# Recognition of a bacterial endoribonuclease L-PSP by a nanobody

The target was endoribonuclease L-PSP, a bacterial protein. Its binding site was formed by loops in which nonpolar side chains lay among charged ones.

Target sequence: MDAVRIKTTPDPMEPFCLSQAFRIGDMVMVSGQAAITKEGELAGVGDFHRQAEQTFANLEEVLEAAGSSLDQVVKVTIYLTDMSHFEDIIALRQKYFSAPYPADTIVEVSSLALPELEIEIEATALVDGKTVNS

Starting nanobody (VHH) sequence: QLQLVESGGGLVQAGGSLRLSCTASGFRIIYGWFRQGPGKEREFVASINLLLRKIYYADSVKGRFTISRDNAKNTLYLQMNSLKSEDTAVYYCATAALLTTDMTNIELYGYWGKGTRVTVSS

Predicted starting complex, target first:
Amino acid sequence: MDAVRIKTTPDPMEPFCLSQAFRIGDMVMVSGQAAITKEGELAGVGDFHRQAEQTFANLEEVLEAAGSSLDQVVKVTIYLTDMSHFEDIIALRQKYFSAPYPADTIVEVSSLALPELEIEIEATALVDGKTVNS
Amino acid sequence: QLQLVESGGGLVQAGGSLRLSCTASGFRIIYGWFRQGPGKEREFVASINLLLRKIYYADSVKGRFTISRDNAKNTLYLQMNSLKSEDTAVYYCATAALLTTDMTNIELYGYWGKGTRVTVSS
Repeated sequence: MDAVRIKTTPDPMEPFCLSQAFRIGDMVMVSGQAAITKEGELAGVGDFHRQAEQTFANLEEVLEAAGSSLDQVVKVTIYLTDMSHFEDIIALRQKYFSAPYPADTIVEVSSLALPELEIEIEATALVDGKTVNS
Repeated sequence: QLQLVESGGGLVQAGGSLRLSCTASGFRIIYGWFRQGPGKEREFVASINLLLRKIYYADSVKGRFTISRDNAKNTLYLQMNSLKSEDTAVYYCATAALLTTDMTNIELYGYWGKGTRVTVSS
């Protein structure tokens, strides 16, 4: 079973020797997304919610390139630089995902790739399936 | 929309110093200084990539010019020491249009200020 590289046009990660995602069968593994636009701007410096919006927009774009969507995400890891945003994350899960919500790790880190970044999200999603309640 | 505004140009005697500033309306990751002398094409001077934490200088200015950035003020600087008449030019602040590791190629810079004039007298 081959891993198929997923990319957008442009691919902002290729110059840094990493891939945006790989599809393996009916699963896609997505690199951590942050509030850096494909035009090379950090959106929302000092504005957690604007950064979260851009992060989810970037994540959705990569998922769509893979033939997936936010509704098909089954696992995320959420990296924050300030855990005081924990309640904001609950609201963001409700806004961008739907029940049953993805399996989730949330963690505070001392820094992301730039000191101005406040949130990063990596994800694993289905391509040709859906989540079901049991 | 992104706006870049240079300031700090002026007339200075050879051997003197000058500090240019560039303010930006958005937070960019790759910044450069370029210059255009009389009758010449625009040429690379210095660049900084905040993600790679890497700085590059043109050979003609290495050791005399220092690029730096105050991220809190979203302001890029060019400290120019030991100025020569050959440094006379309009100096432009620019940012790359895409994320890249190529920091000196003028074609990768898609956003430009109007420039600030530097004149070095003998």

Residues were numbered sequentially along each chain, without an antibody numbering scheme. All structures were computer models, and their binding was predicted rather than measured. Each trial made one substitution in the parent sequence, meaning the best design up to that point.

## The nonpolar patch and its margins

Trial 1 made the substitution L51N at a binder leucine that rested against target F16, A113 and L114. The binder with L51N was predicted to underperform the parent sequence by a wide margin, and leucine stayed. The variant could not be placed reliably on the target, so its contacts were unknown. A polar amide was probably a poor partner for this nonpolar patch.

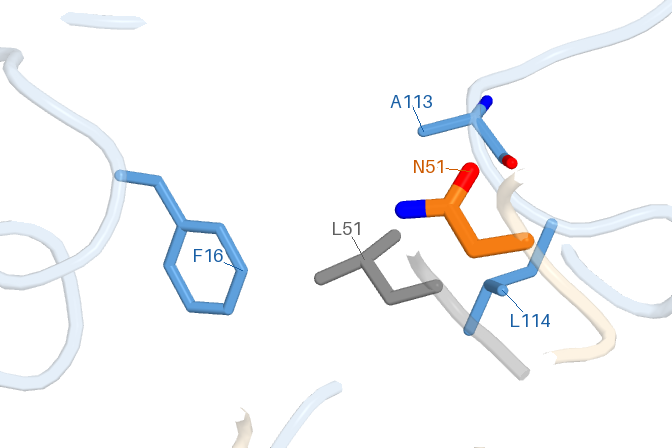
L51N beside target F16, A113 and L114, with the old side chain in gray, the new one in orange and target residues in blue. Dashes in these pictures mark polar contacts in a single prediction; the description keeps to bonds found in a majority of the models.

Trial 2 introduced A96Y where the binder's alanine only grazed target E39. In this variant, the modelled interaction was strongly disfavoured, and alanine was retained. Again no dependable bound arrangement emerged. The position may have lacked room for an aromatic ring, which could have displaced the binder loop that followed.

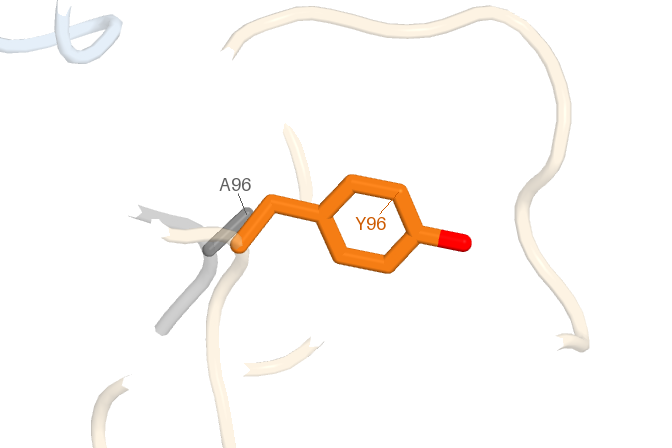
A96Y, with no target residue close enough to be drawn.

Trial 3 tested R28L. The binder's arginine had hydrogen-bonded to the backbone of target E39 and leaned on target E41. The prediction marked R28L as neutral for binding, and it was not adopted. Leucine kept the contact with E41 but gave up the hydrogen bond, suggesting that this bond was dispensable while the packing remained.

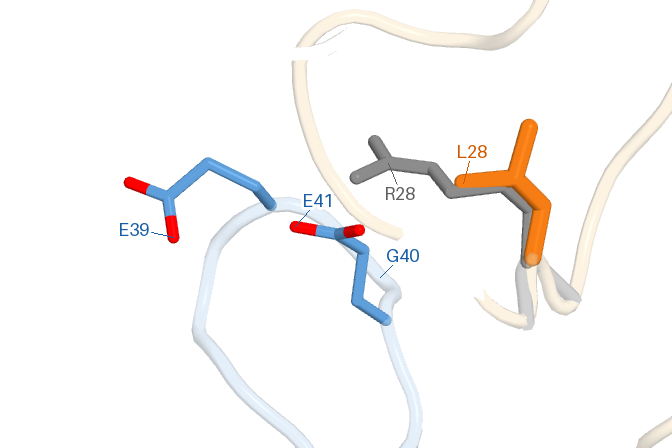
R28L beside target E39, G40 and E41.

Trial 4 made N49H at a binder asparagine with no consistent target contact. Under N49H, the predicted affinity moved upward, and the variant became the parent sequence. Histidine settled against target F16. Its larger, flat ring probably reached a part of the phenyl group that the shorter amide had left uncovered.

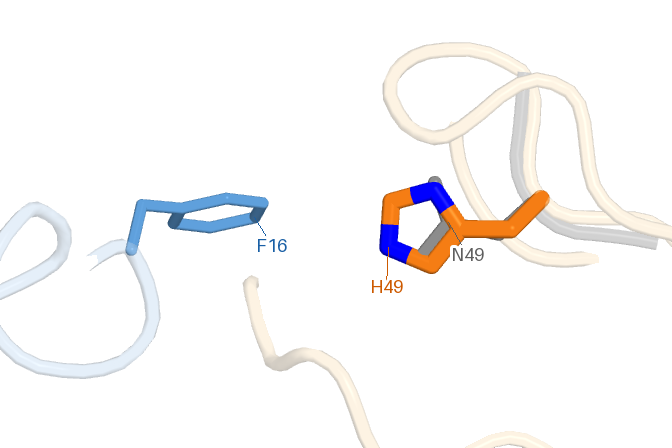
N49H beside target F16.

Trial 5 introduced R53Y, replacing a binder arginine that hydrogen-bonded to the backbone of target A113. Owing to R53Y, the modelled complex weakened greatly, so arginine stayed. Tyrosine made no such bond here and only brushed target A113 and P115. Loss of the backbone bond was a plausible cause.

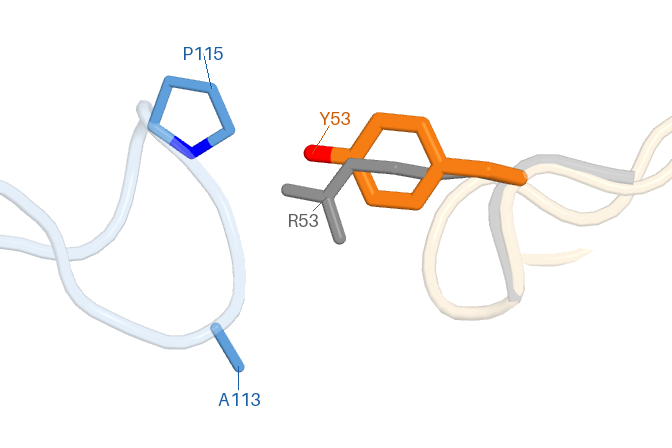
R53Y beside target A113 and P115.

## Positions outside the contact surface

Trial 6 tested I30L at a binder isoleucine that had no lasting contact with the target. The binder with I30L was predicted to outbind the parent sequence, and the substitution was carried forward alongside N49H. Leucine made no lasting contact either. Elsewhere, binder N71 lost a hydrogen bond to target E116, and binder L98 lost its packing against target P10. These contacts did not explain the gain, although the differently branched side chain may have suited the binder's own loop.

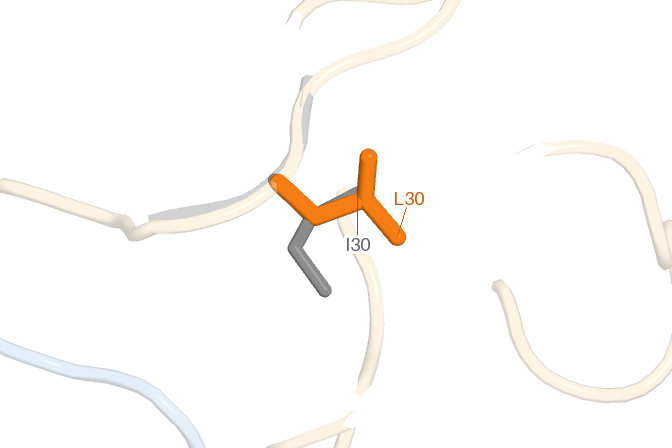
I30L, with no target residue near enough to be shown.

Trial 7 made Y31M at the neighbouring binder tyrosine, which likewise lacked a stable target contact. In this variant, the computed interaction was favoured, and Y31M joined the parent sequence. Methionine did not engage the target steadily, but binder L99 regained a contact with target F16 seen in the starting design, while binder R28 stopped packing against target E41. The benefit was presumably indirect, with a more flexible side chain letting the nearby loops settle differently.

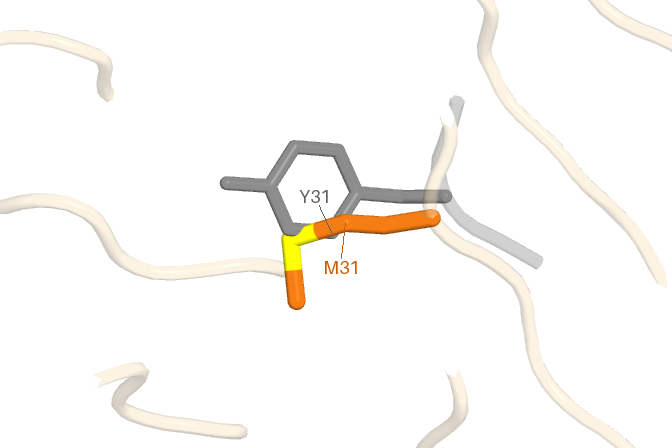
Y31M, with no target residue within drawing range.

Trial 8 introduced K54R at a binder lysine with no regular partner on the target. The substitution was judged neutral for predicted binding, and lysine remained. Arginine found no partner either, as might be expected when one long, positive side chain replaced another outside the interface.

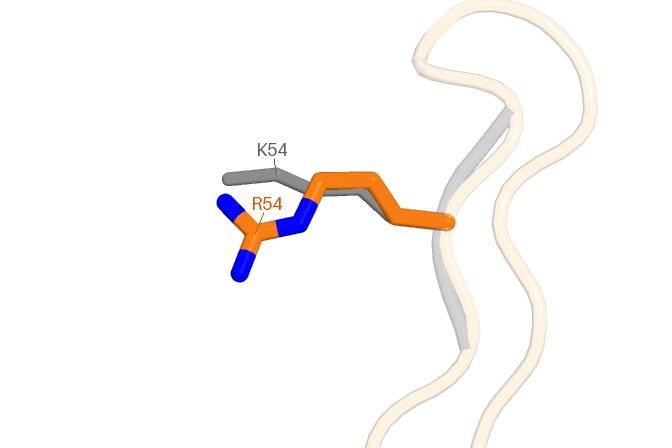
K54R, with no target residue close enough to appear.

## The surface around target L42

Trial 9 tested F27Y. The binder's phenylalanine lay against target L42, V45 and E116, and its backbone hydrogen-bonded to that of L42. Under F27Y, the predicted affinity hardly moved, and phenylalanine was kept. Tyrosine preserved those contacts and added a hydrogen bond to E116, while binder R28 formed a salt bridge with target E41. The new polar interactions may only have repaid the cost of separating these groups from water.

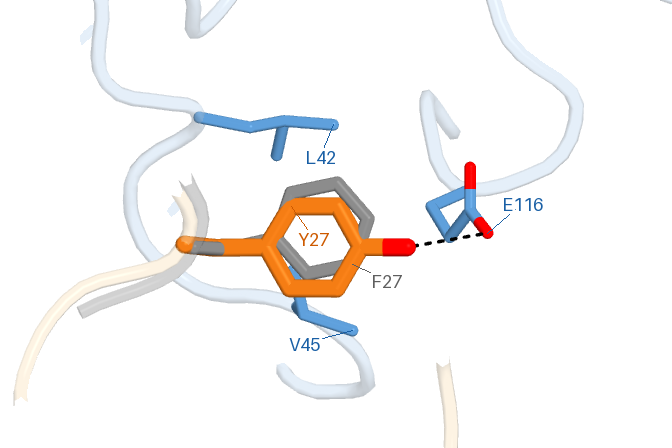
F27Y beside target L42, V45 and E116.

Trial 10 made F27G, removing the same ring from target L42, V45 and E116. Owing to F27G, the complex was predicted to weaken, and the substitution was dropped. The backbone bond to L42 survived, but the side-chain packing vanished. Binder I29 gained contact with target I36, binder L50 met target L114, and binder N71 hydrogen-bonded to target E116. These additions apparently could not offset the missing ring, and glycine may also have loosened the loop.

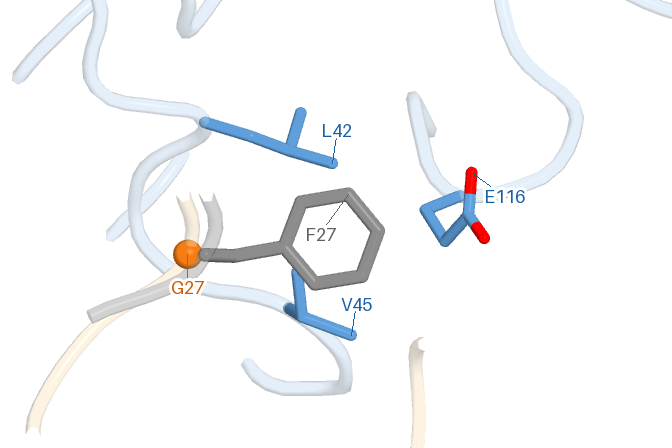
F27G beside target L42, V45 and E116.

## The region of target P10 and F16

Trial 11 introduced T100M at a binder threonine that only skimmed target P15 and F16. The binder with T100M roughly matched the parent sequence in predicted binding and was set aside. Methionine touched the same residues just as lightly, although binder L99 gained packing against target K38 and binder R28 formed a salt bridge with target E41. The longer side chain probably buried little extra surface.

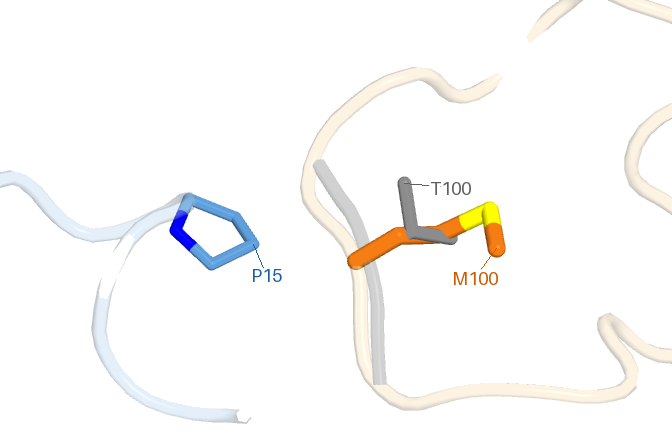
T100M beside target P15.

Trial 12 tested L98V at a binder leucine that, in the current parent sequence, again rested on target P10. In this variant, the modelled interaction was essentially unaffected, and leucine stayed. The shorter valine lost P10 and made only glancing contact with target K38, E39 and G40. Packing against P10 therefore seemed to contribute little.

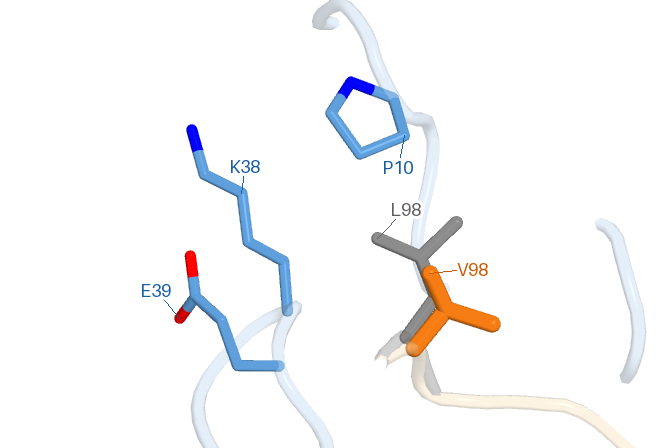
L98V beside target P10, K38 and E39.

Trial 13 made L98Y, exchanging the same leucine on target P10 for an aromatic residue. The prediction rated L98Y neutral for binding, and the parent sequence stood. Tyrosine maintained the P10 contact, while binder R28 gained the salt bridge to target E41 and binder L99 lost its packing on target I36. Tolerance of both smaller and larger residues suggested that binder position 98 lay at a roomy edge.

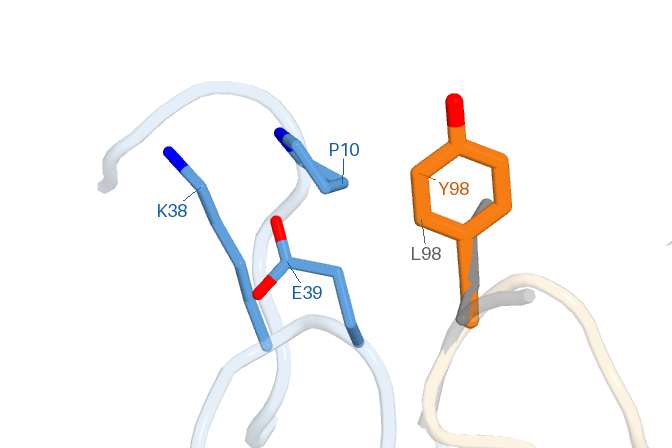
L98Y beside target P10, K38 and E39.

Trial 14 introduced L51F at the binder leucine that by then contacted target F16, I36, A113 and L114. Under L51F, the computed affinity stayed about level, and leucine was retained. Phenylalanine covered the same residues, and the salt bridge between binder R28 and target E41 appeared again. Taken with L51N, this implied that the patch required nonpolar character more than one exact shape.

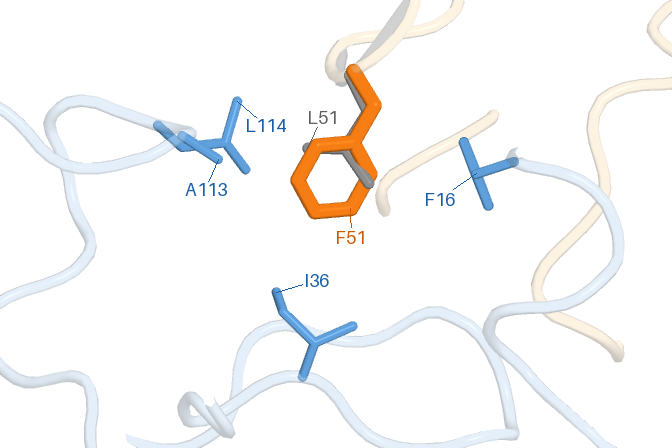
L51F beside target F16, I36, A113 and L114.

Trial 15 tested L99T. The binder's leucine nestled among target P12, F16, I36 and G40, with a hydrogen bond from its backbone to that of target K38. Owing to L99T, the modelled complex weakened, and leucine stayed. Threonine merely grazed target P12 and P15, and the backbone bond was gone. It was probably too short and polar to fill this space and hold the loop in place.

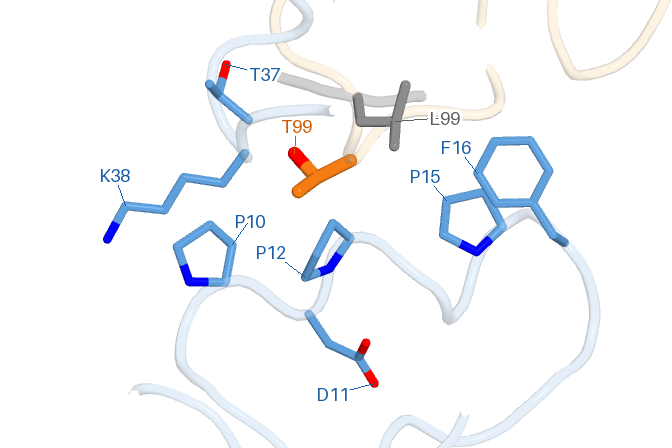
L99T among target residues including P12, P15, F16 and K38.

## Contacts along the target's backbone

Trial 16 repeated R53Y, now with I30L and Y31M present and the binder's arginine still bonded to the backbone of target A113. This time the binder with R53Y was predicted to match the parent sequence, which remained unchanged. Unlike in trial 5, tyrosine made the hydrogen bond to A113. Both results fitted the view that the bond mattered more than the residue supplying it, and that the surrounding sequence influenced whether tyrosine could form it.

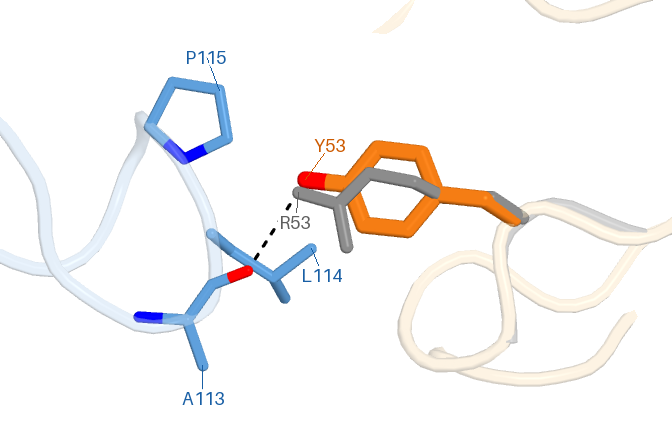
R53Y beside target A113, L114 and P115.

Trial 17 made L99W at the binder leucine that sat against target P12, F16, I36 and G40 and bonded to the backbone of target K38. In this variant, the predicted interaction was strongly disfavoured, and the substitution was rejected. Tryptophan kept those packing partners, added K38, and hydrogen-bonded to the backbone of target T37 and K38. Binder R28 gained packing and a salt bridge with target E41, whereas binder L51 lost target I36. The contacts alone did not account for so large a decline, but the bulky indole may have crowded the site.

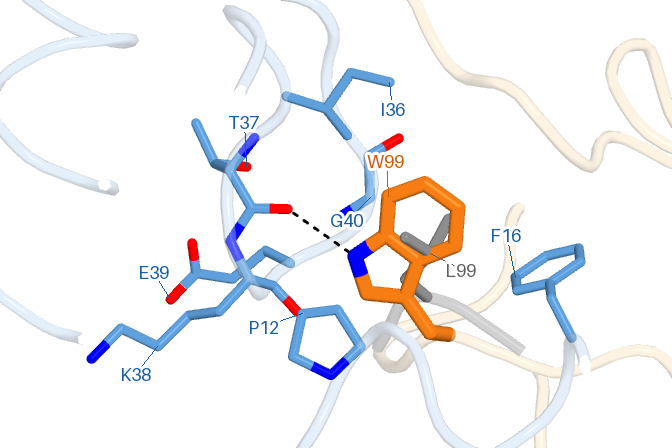
L99W among target residues including P12, F16, I36, T37, K38 and G40.

Trial 18 introduced R28S at the binder arginine that hydrogen-bonded to the backbone of target E39. R28S counted as a loss for predicted binding, and arginine was kept. Serine bonded instead to target E41, through both backbone and side chain. Binder I29 gained packing on target I36 and L114, binder L98 formed a backbone bond with target E39, and binder L51 lost target I36. Since leucine had been tolerated here in an earlier parent sequence, reduced bulk and the accompanying rearrangement were likelier causes than loss of charge.

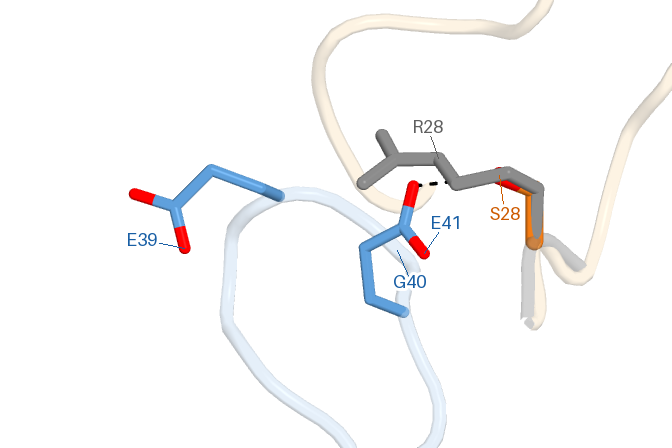
R28S beside target E39, G40 and E41.

## The assembled interface

The best design overall combined I30L, Y31M and N49H. It was predicted to bind far better than the starting nanobody, and its interface was modelled with confidence.

Final sequence: QLQLVESGGGLVQAGGSLRLSCTASGFRILMGWFRQGPGKEREFVASIHLLLRKIYYADSVKGRFTISRDNAKNTLYLQMNSLKSEDTAVYYCATAALLTTDMTNIELYGYWGKGTRVTVSS

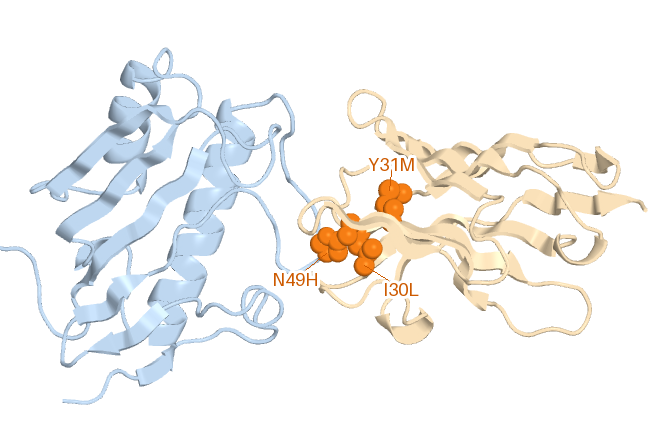
The whole final complex, with the target in pale blue, the binder in pale orange and the side chains introduced by I30L, Y31M and N49H as orange spheres.

## What the site asked of a binder

The predictions favoured nonpolar cover over target F16, I36, A113 and L114. Binder position 51 supplied it with leucine or phenylalanine, and position 99 did best with leucine among the residues tried. Histidine at binder position 49 added contact with target F16, alongside binder L52 and T101, which were not varied.

Around that centre, the models favoured an aromatic ring at binder position 27 against target L42 and V45, a sizeable side chain such as arginine or leucine at 28, and a hydrogen bond from 53 to the backbone of target A113, which arginine provided more consistently than tyrosine. Binder L30 and M31 were preferred despite lacking steady target contact, while binder positions 54, 98 and 100 tolerated the substitutions tested.

The predictions argued against asparagine at binder position 51, glycine at 27, serine at 28, tyrosine at 96, and either threonine or tryptophan at 99. Extra hydrogen bonds and salt bridges did not reliably improve predicted binding, which seemed to depend more on side chains sized to fit the target's nonpolar surface.